# Exploring a minibinder one candidate at a time

The target is a nucleotidyl transferase of the AbiEii/AbiGii toxin family, from Flavobacteriaceae.

Target sequence: MSAVSPVLLQTIKELQSLPSLYQFALAGGTNLAFRFNHRHSQDIDLFCPETVGIKHFETIEAEVKTFFGEINITGLEYPFDKESEQHTYLRFWVTKPCGAIIKVEIIQNMKMMEAIEVLDDVRLVTTKDIGLFKLISGSSRAAKKDIYDLDFITEKINIIDLFEALQLKKQTFDKDEHKNIFDLDEDECPTQNPKLLLKFDGNHTQDRIKPMHSNDNILIVKGGKNWIQVKISWKTKVRSLFRHLEMV

Starting minibinder sequence: MEFFRDLNQIERLLDNLMDLLDKSVDKNDEAAREKKALKEKIRALKFEVQQKMKEDFSPEEREEVNKEMDGKLEKVGDEINDHLDRRAQ

Predicted starting complex, target first:
Amino acid sequence: MSAVSPVLLQTIKELQSLPSLYQFALAGGTNLAFRFNHRHSQDIDLFCPETVGIKHFETIEAEVKTFFGEINITGLEYPFDKESEQHTYLRFWVTKPCGAIIKVEIIQNMKMMEAIEVLDDVRLVTTKDIGLFKLISGSSRAAKKDIYDLDFITEKINIIDLFEALQLKKQTFDKDEHKNIFDLDEDECPTQNPKLLLKFDGNHTQDRIKPMHSNDNILIVKGGKNWIQVKISWKTKVRSLFRHLEMV
Amino acid sequence: MEFFRDLNQIERLLDNLMDLLDKSVDKNDEAAREKKALKEKIRALKFEVQQKMKEDFSPEEREEVNKEMDGKLEKVGDEINDHLDRRAQ
Repeated sequence: MSAVSPVLLQTIKELQSLPSLYQFALAGGTNLAFRFNHRHSQDIDLFCPETVGIKHFETIEAEVKTFFGEINITGLEYPFDKESEQHTYLRFWVTKPCGAIIKVEIIQNMKMMEAIEVLDDVRLVTTKDIGLFKLISGSSRAAKKDIYDLDFITEKINIIDLFEALQLKKQTFDKDEHKNIFDLDEDECPTQNPKLLLKFDGNHTQDRIKPMHSNDNILIVKGGKNWIQVKISWKTKVRSLFRHLEMV
Repeated sequence: MEFFRDLNQIERLLDNLMDLLDKSVDKNDEAAREKKALKEKIRALKFEVQQKMKEDFSPEEREEVNKEMDGKLEKVGDEINDHLDRRAQ
């Protein structure tokens, strides 16, 4: 079975055909799944490098409801703060005629180091920029999917080069208006604290209450590493980065 | 076949660990002996993986072999990274 289903691909193209979403490109795990068929992915994440603001998001709401039909758009919400011009983002679910229900997140102010790409009429965030975003998410929420994707990306882009690119990105976008929704906790930045890249592998210390394996259900395509192999591979790359940074 | 692909993936990871050891510099005789012992552990585990690929196993046995080999890989990987950390200090 393809990592991106035909109905998911159709829905990505439909969303990207809307004038209010012209600035937005496919990101997240579904970007990697579309490019590389590396694992199954079902959510649509659309990123724009610019801050578009509340009025623009209201235009997106109206346009999606008109195109897909209002009854087919459910759970529409602004998970952070609708009144935040800089950090607000939109989430909803689209019900397709086949009965599929697809989660969509539309997120602004996601600065990028490279121009977006177009492949098979899909606008795509580059693999390098996905890696840069994943270094942040792998250091904060640290979901198994983030680590799986980071291990996959760092088979293609050397981890030291990717880390240094993140340092350069932070230097390039160094103003308060450049901070996106995921940048609000500066203590969770791996350029300041590289040990956060191993946050996923937290043992059951007295400070941890939740089980480490809450994300055990990654749907791996044939020929991919299993989770234990991903853990070993990622840890080895990160520990090599620590040695490069003289942190051992 | 998933079983053989999993074992081939373990071999590739072991090759990567050997490469990391080969690139390290031995500061003293103790480091050299430790590196030599770790290289022999990698070679022994690679040989074991290759032998498992030649044996006939039931589906249930294949799962147990995969778990066993993954566990050995994790242990060797940790030992090698601990060695490299000590030699980088």

All structures and outcomes described here are computed predictions that no measurement has verified.

## 1. L17R and L84A

How would you rate the binder swaps L17R and L84A against the starting design?

Result: Very harmful to predicted binding, so the start remains the current lead.

Binder L17, in helix 1, only grazes target T236, while L84, in helix 3, rests against target R243. The candidate cannot be placed reliably on the target. An added positive charge or the loss of leucine's bulk could be responsible.

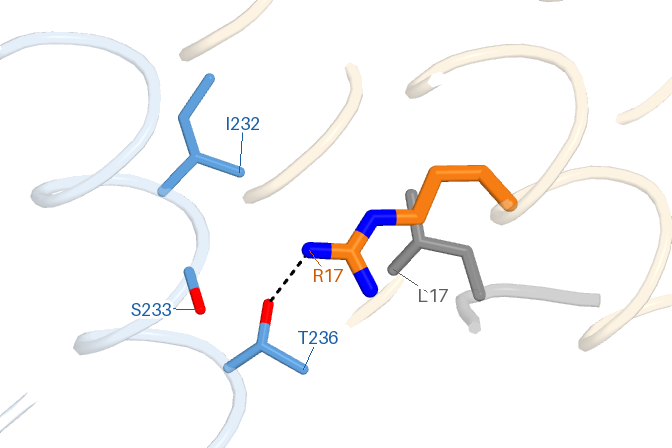
L17R near target I232, S233 and T236, with the old side chain gray, the new one orange and target residues blue. Each close-up shows one of several predicted models, with close polar atoms joined by dashes; the description keeps to bonds found in a majority of the models.

## 2. L84K and Q89E

Could you say whether L84K with Q89E is a favourable change?

Result: No, it is predicted to be strongly unfavourable.

In the current lead, L84 lies against target R243 and the terminal Q89 against target V248. No dependable arrangement emerges after the swaps. Lysine beside arginine may be repelled, though its effect cannot be separated from that of Q89E.

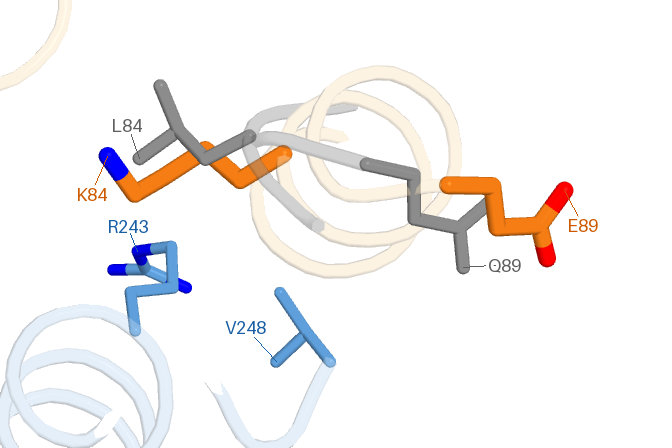
L84K and Q89E laid onto the earlier design's pose, with target R243 and V248.

## 3. Q9T

Would the Q9T candidate bind more weakly than the current lead, or more strongly?

Result: More strongly, the prediction says, and Q9T is carried forward.

Binder Q9, in helix 1, merely brushes target K225 and Q229, whereas T9 settles against Q229. The shorter, branched side chain may fit more snugly. Binder R5 also gains contact with target G223 and escapes the like charge of K222, although binder R12 now approaches the positive target K225.

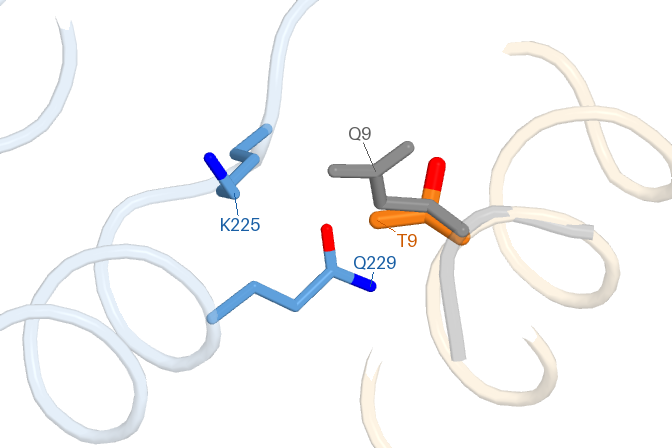
Q9T beside target K225 and Q229.

## 4. D6S and R87L

How do D6S and R87L rate as a joint modification?

Result: Highly beneficial to modelled binding. Both swaps join Q9T in the current lead.

Binder D6, in helix 1, hardly reaches target N226 and Q229, but S6 hydrogen bonds to Q229, including through backbone. Position 87, in helix 3, makes no lasting target contact before or after. The small serine hydroxyl offers the more visible explanation, but neither swap is tested alone.

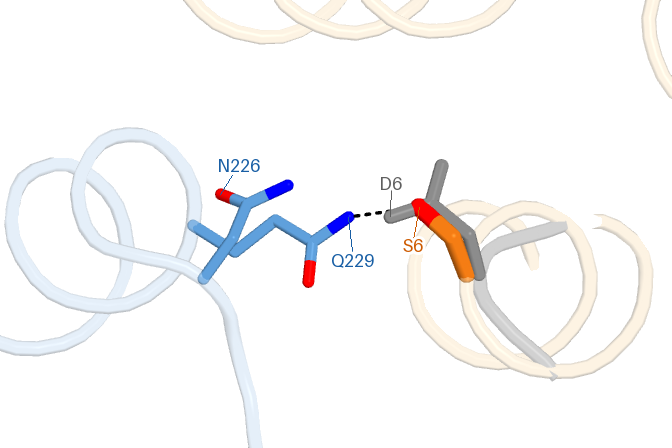
D6S beside target N226 and Q229.

## 5. N81D

Is N81D a favourable change for binding the target?

Result: No, predicted binding is far worse.

Binder N81, in helix 3, hydrogen bonds to target T236 and R243 and leans on R239. Aspartate might look attractive near arginines, yet the candidate has no convincing placement. Asparagine's amide can donate hydrogen bonds as well as accept them, and losing that ability may outweigh the added charge.

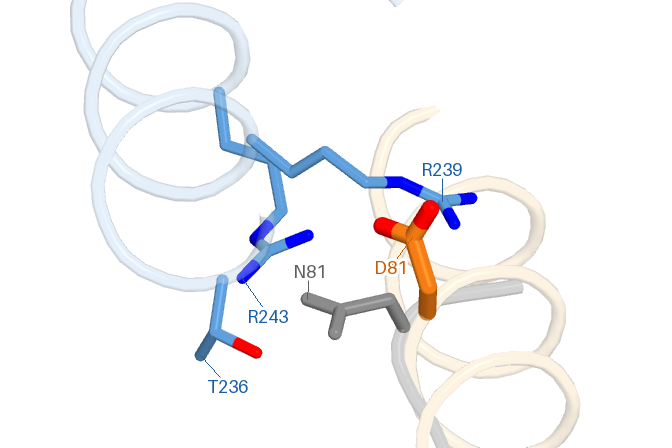
N81D laid onto the earlier design's pose, with target T236, R239 and R243.

## 6. D85N

Would D85N weaken or strengthen binding relative to the current lead?

Result: It is expected to weaken binding greatly.

Binder D85, a turn further along helix 3, forms salt bridges with target R239 and R243 and touches V248. With N85, the complex becomes uncertain. Asparagine keeps roughly the same shape but has no charge, which suggests that the charge matters here.

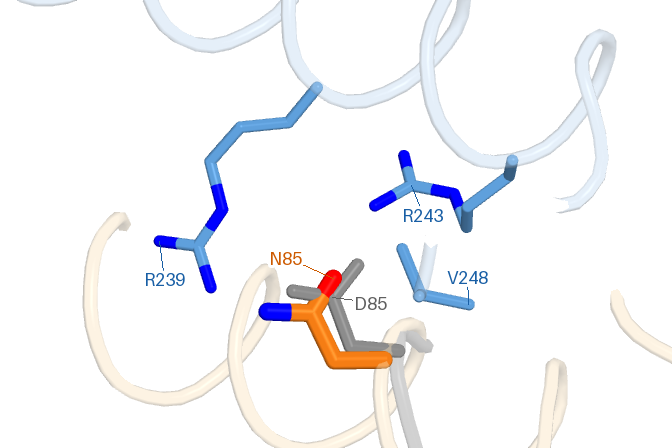
D85N laid onto the earlier design's pose, with target R239, R243 and V248.

## 7. L84F

What rating would you give L84F?

Result: Beneficial, according to the prediction. L84F enters the current lead alongside D6S, Q9T and R87L.

The binder shifts, and position 84 trades target R243 for R239. An aromatic ring can lie flat against arginine, which may explain the preference. Helix 1 gains packing too: binder L13, L17 and L20 meet target S233, T236 and R239, respectively. In exchange, binder T9 leaves target Q229, binder E74 leaves target I232, and binder D78 loses its salt bridge to target K235.

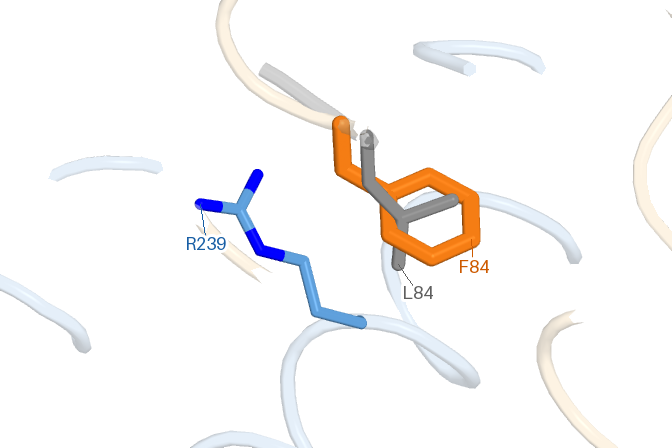
L84F beside target R239, with the old binder laid onto the new pose.

## 8. L73M and D82W

Would you call L73M with D82W, both in helix 3, favourable?

Result: No, the computed outcome is far worse than the current lead's.

Binder L73 sits against target Q229 and I232, while M73 meets I228 instead. Binder D82 has no consistent partner in the current lead, while W82 reaches target H204. The binder moves, separating its R5, R12 and E74 from their contacts with target G223, E155 and K231, respectively. These losses, which include the R12 salt bridge, may outweigh the new packing.

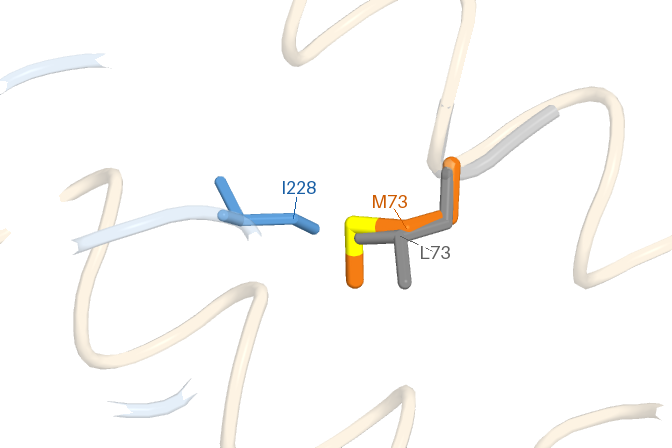
L73M beside target I228, with the old binder laid onto the new pose.

## 9. S24E and L73Y

Does a candidate with S24E and L73Y bind less tightly than the current lead, or more?

Result: Much less tightly, as modelled.

Binder S24, in a loop, only skims target R243, and binder L73 nestles against target Q229 and I232. No trustworthy complex is found for this candidate. Tyrosine may be too bulky for leucine's place, but as with methionine, a second swap clouds the verdict.

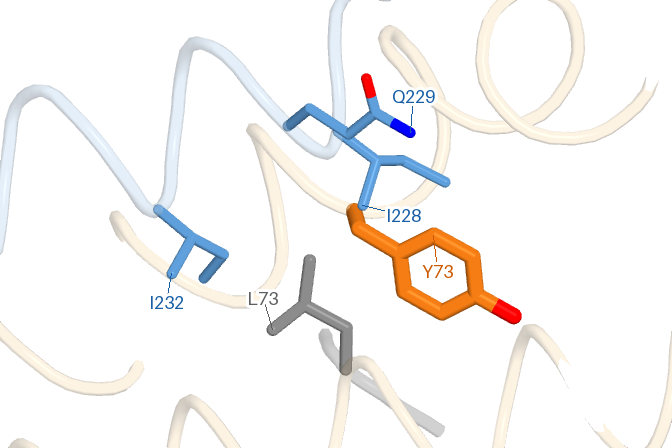
L73Y laid onto the earlier design's pose, with target I228, Q229 and I232.

## 10. D82E

How would you rate D82E as a modification?

Result: Neutral for predicted binding, so the current lead keeps D82.

Neither aspartate nor the longer glutamate holds a stable contact with the target from this binder position. A swap that preserves charge and disturbs no partner plausibly has little to change.

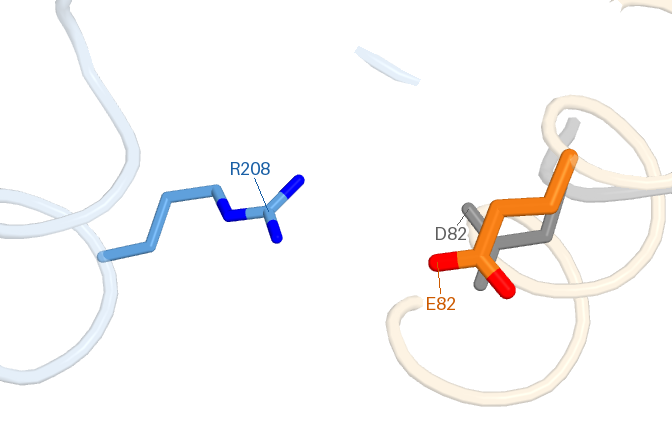
D82E shown with target R208.

## 11. L13H

Could you say whether L13H favours binding?

Result: No, it is expected to be very unfavourable.

Binder L13 presses on target Q229 and S233 from helix 1, and the histidine candidate finds no reliable fit. Those target residues are polar, but that need not make a polar partner better. Histidine's rigid ring probably matches this spot less well than leucine's branched hydrocarbon.

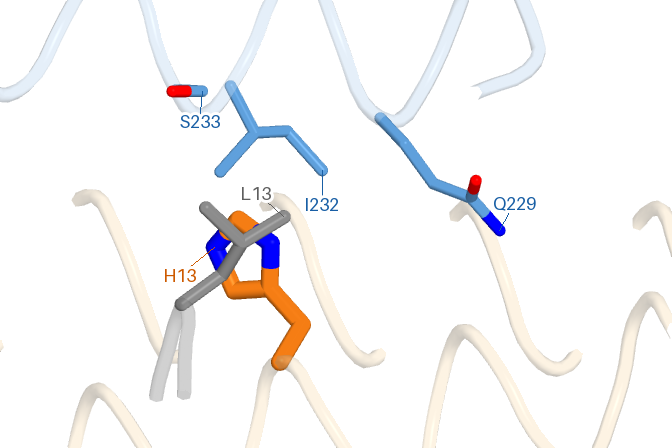
L13H near target Q229, I232 and S233.

## 12. E2A

Would the E2A candidate be a weaker binder than the current lead, or a stronger one?

Result: Far weaker, by prediction.

Binder E2, at the start of helix 1, lies against target K222. With alanine, the binder's placement becomes doubtful. Glutamate may offer general charge attraction as well as packing, but no salt bridge is seen, and the contact alone hardly explains so large a drop.

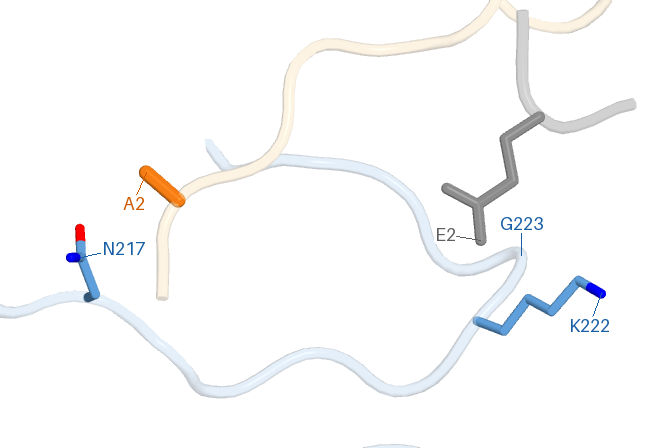
E2A laid onto the earlier design's pose, with target N217, K222 and G223.

## 13. E74K and L87V

What is your rating of E74K together with L87V?

Result: Severely harmful to computed binding.

In the current lead, E74 of helix 3 touches target I228 and K231 and forms a salt bridge with the latter, while binder L87 now reaches target V248. The candidate yields no credible complex. Turning attraction to K231 into repulsion is a likely cause, though the shorter valine may contribute.

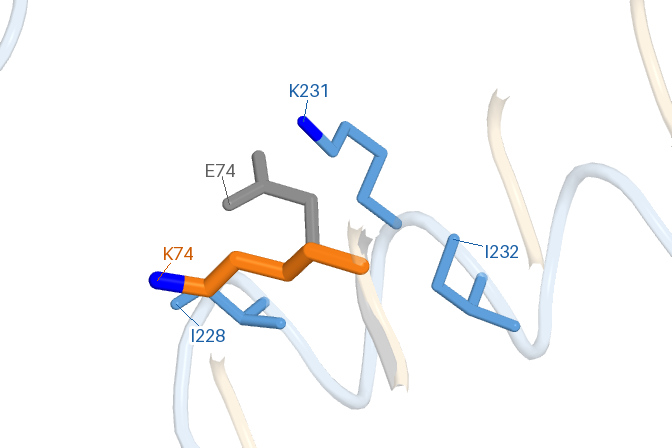
E74K laid onto the earlier design's pose, with target I228, K231 and I232.

## 14. K23R

Is K23R a favourable swap?

Result: It is predicted to be neither favourable nor harmful, and the current lead keeps K23.

Binder K23, at the end of helix 1, rests on target R243 and makes a backbone hydrogen bond to it. R23 keeps the packing, loses that bond and brings like charges close together. Meanwhile, binder T9 regains target Q229, so gains and losses may cancel.

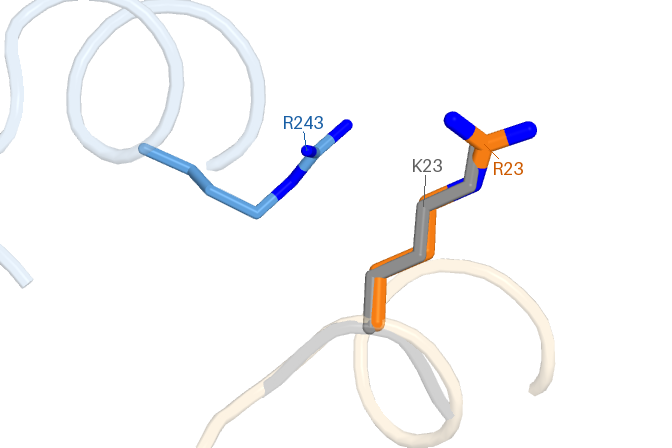
K23R beside target R243.

## 15. L20F and K23V

Would L20F with K23V loosen or tighten the current lead's hold?

Result: The pair is predicted to loosen it greatly.

Binder L20, in helix 1, fits against target T236, R239 and S240. In the candidate the binder is displaced: its F20 meets target I232 instead, and its V23 lacks the hold that lysine has on target R243. Crowding by the ring, lost reach at position 23, or both could be responsible.

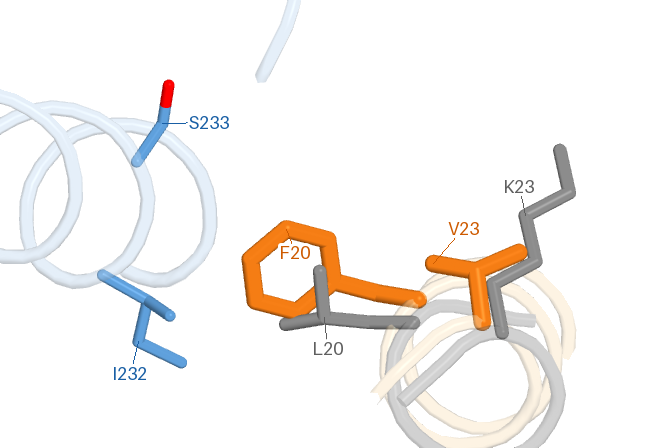
L20F and K23V with target I232 and S233, the old binder laid onto the new pose.

## 16. L20G

How does L20G rate on its own?

Result: Very harmful to modelled binding.

Glycine keeps none of leucine's contacts with target T236, R239 and S240. The binder shifts, its R5 leaves target G223, and its R12 loses the salt bridge to target E155 while also moving away from K225. Lost packing is a likely cause, perhaps compounded by glycine's tendency to destabilise helices.

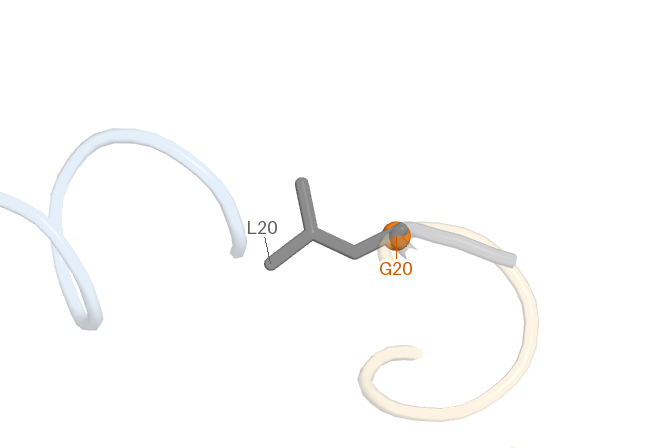
L20G with the old binder laid onto the new pose and no target residue close enough to draw.

## The overall best design

The best design is candidate 7, which carries D6S, Q9T, L84F and R87L. It ranks far above the start in predicted binding, and its interface is modelled with confidence.

Final sequence: MEFFRSLNTIERLLDNLMDLLDKSVDKNDEAAREKKALKEKIRALKFEVQQKMKEDFSPEEREEVNKEMDGKLEKVGDEINDHFDRLAQ

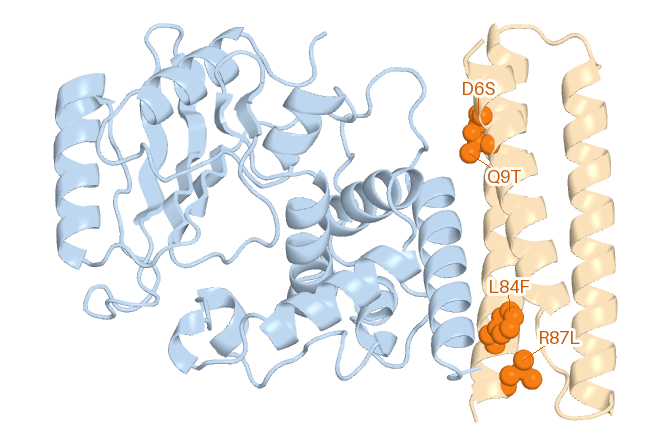
The whole final complex, with the target pale blue, the binder pale orange and side chains that differ from the start as orange spheres.

## What this target wants from a binder

The predictions favour binder helices 1 and 3 lying along the target's lysine- and arginine-rich stretch from K222 to V248.

Nonpolar side chains supply much of the packing. Binder leucines 13, 17, 20 and 73 cover the target helix from Q229 to S240, with single swaps supporting L13 and L20. At binder position 84, phenylalanine against target R239 is preferred to leucine.

Among polar residues, the predictions favour threonine at binder position 9, asparagine at 81 and serine at 6, the last tested only alongside R87L. Binder S6 and the untested D70 both hydrogen bond to target Q229. Acidic side chains suit binder positions 2, 74 and 85, facing target K222, K231 and R239, respectively.

The predictions argue against removing the acids at 2 and 85, placing histidine at 13 or stripping the side chain from 20. Paired swaps also caution against positive charges at 17, 74 and 84, and against aromatic rings at 20 and 73. Even on this positive surface, negative charge is favoured only in particular places: aspartate is preferred at binder position 85, but the neutral amide at 81.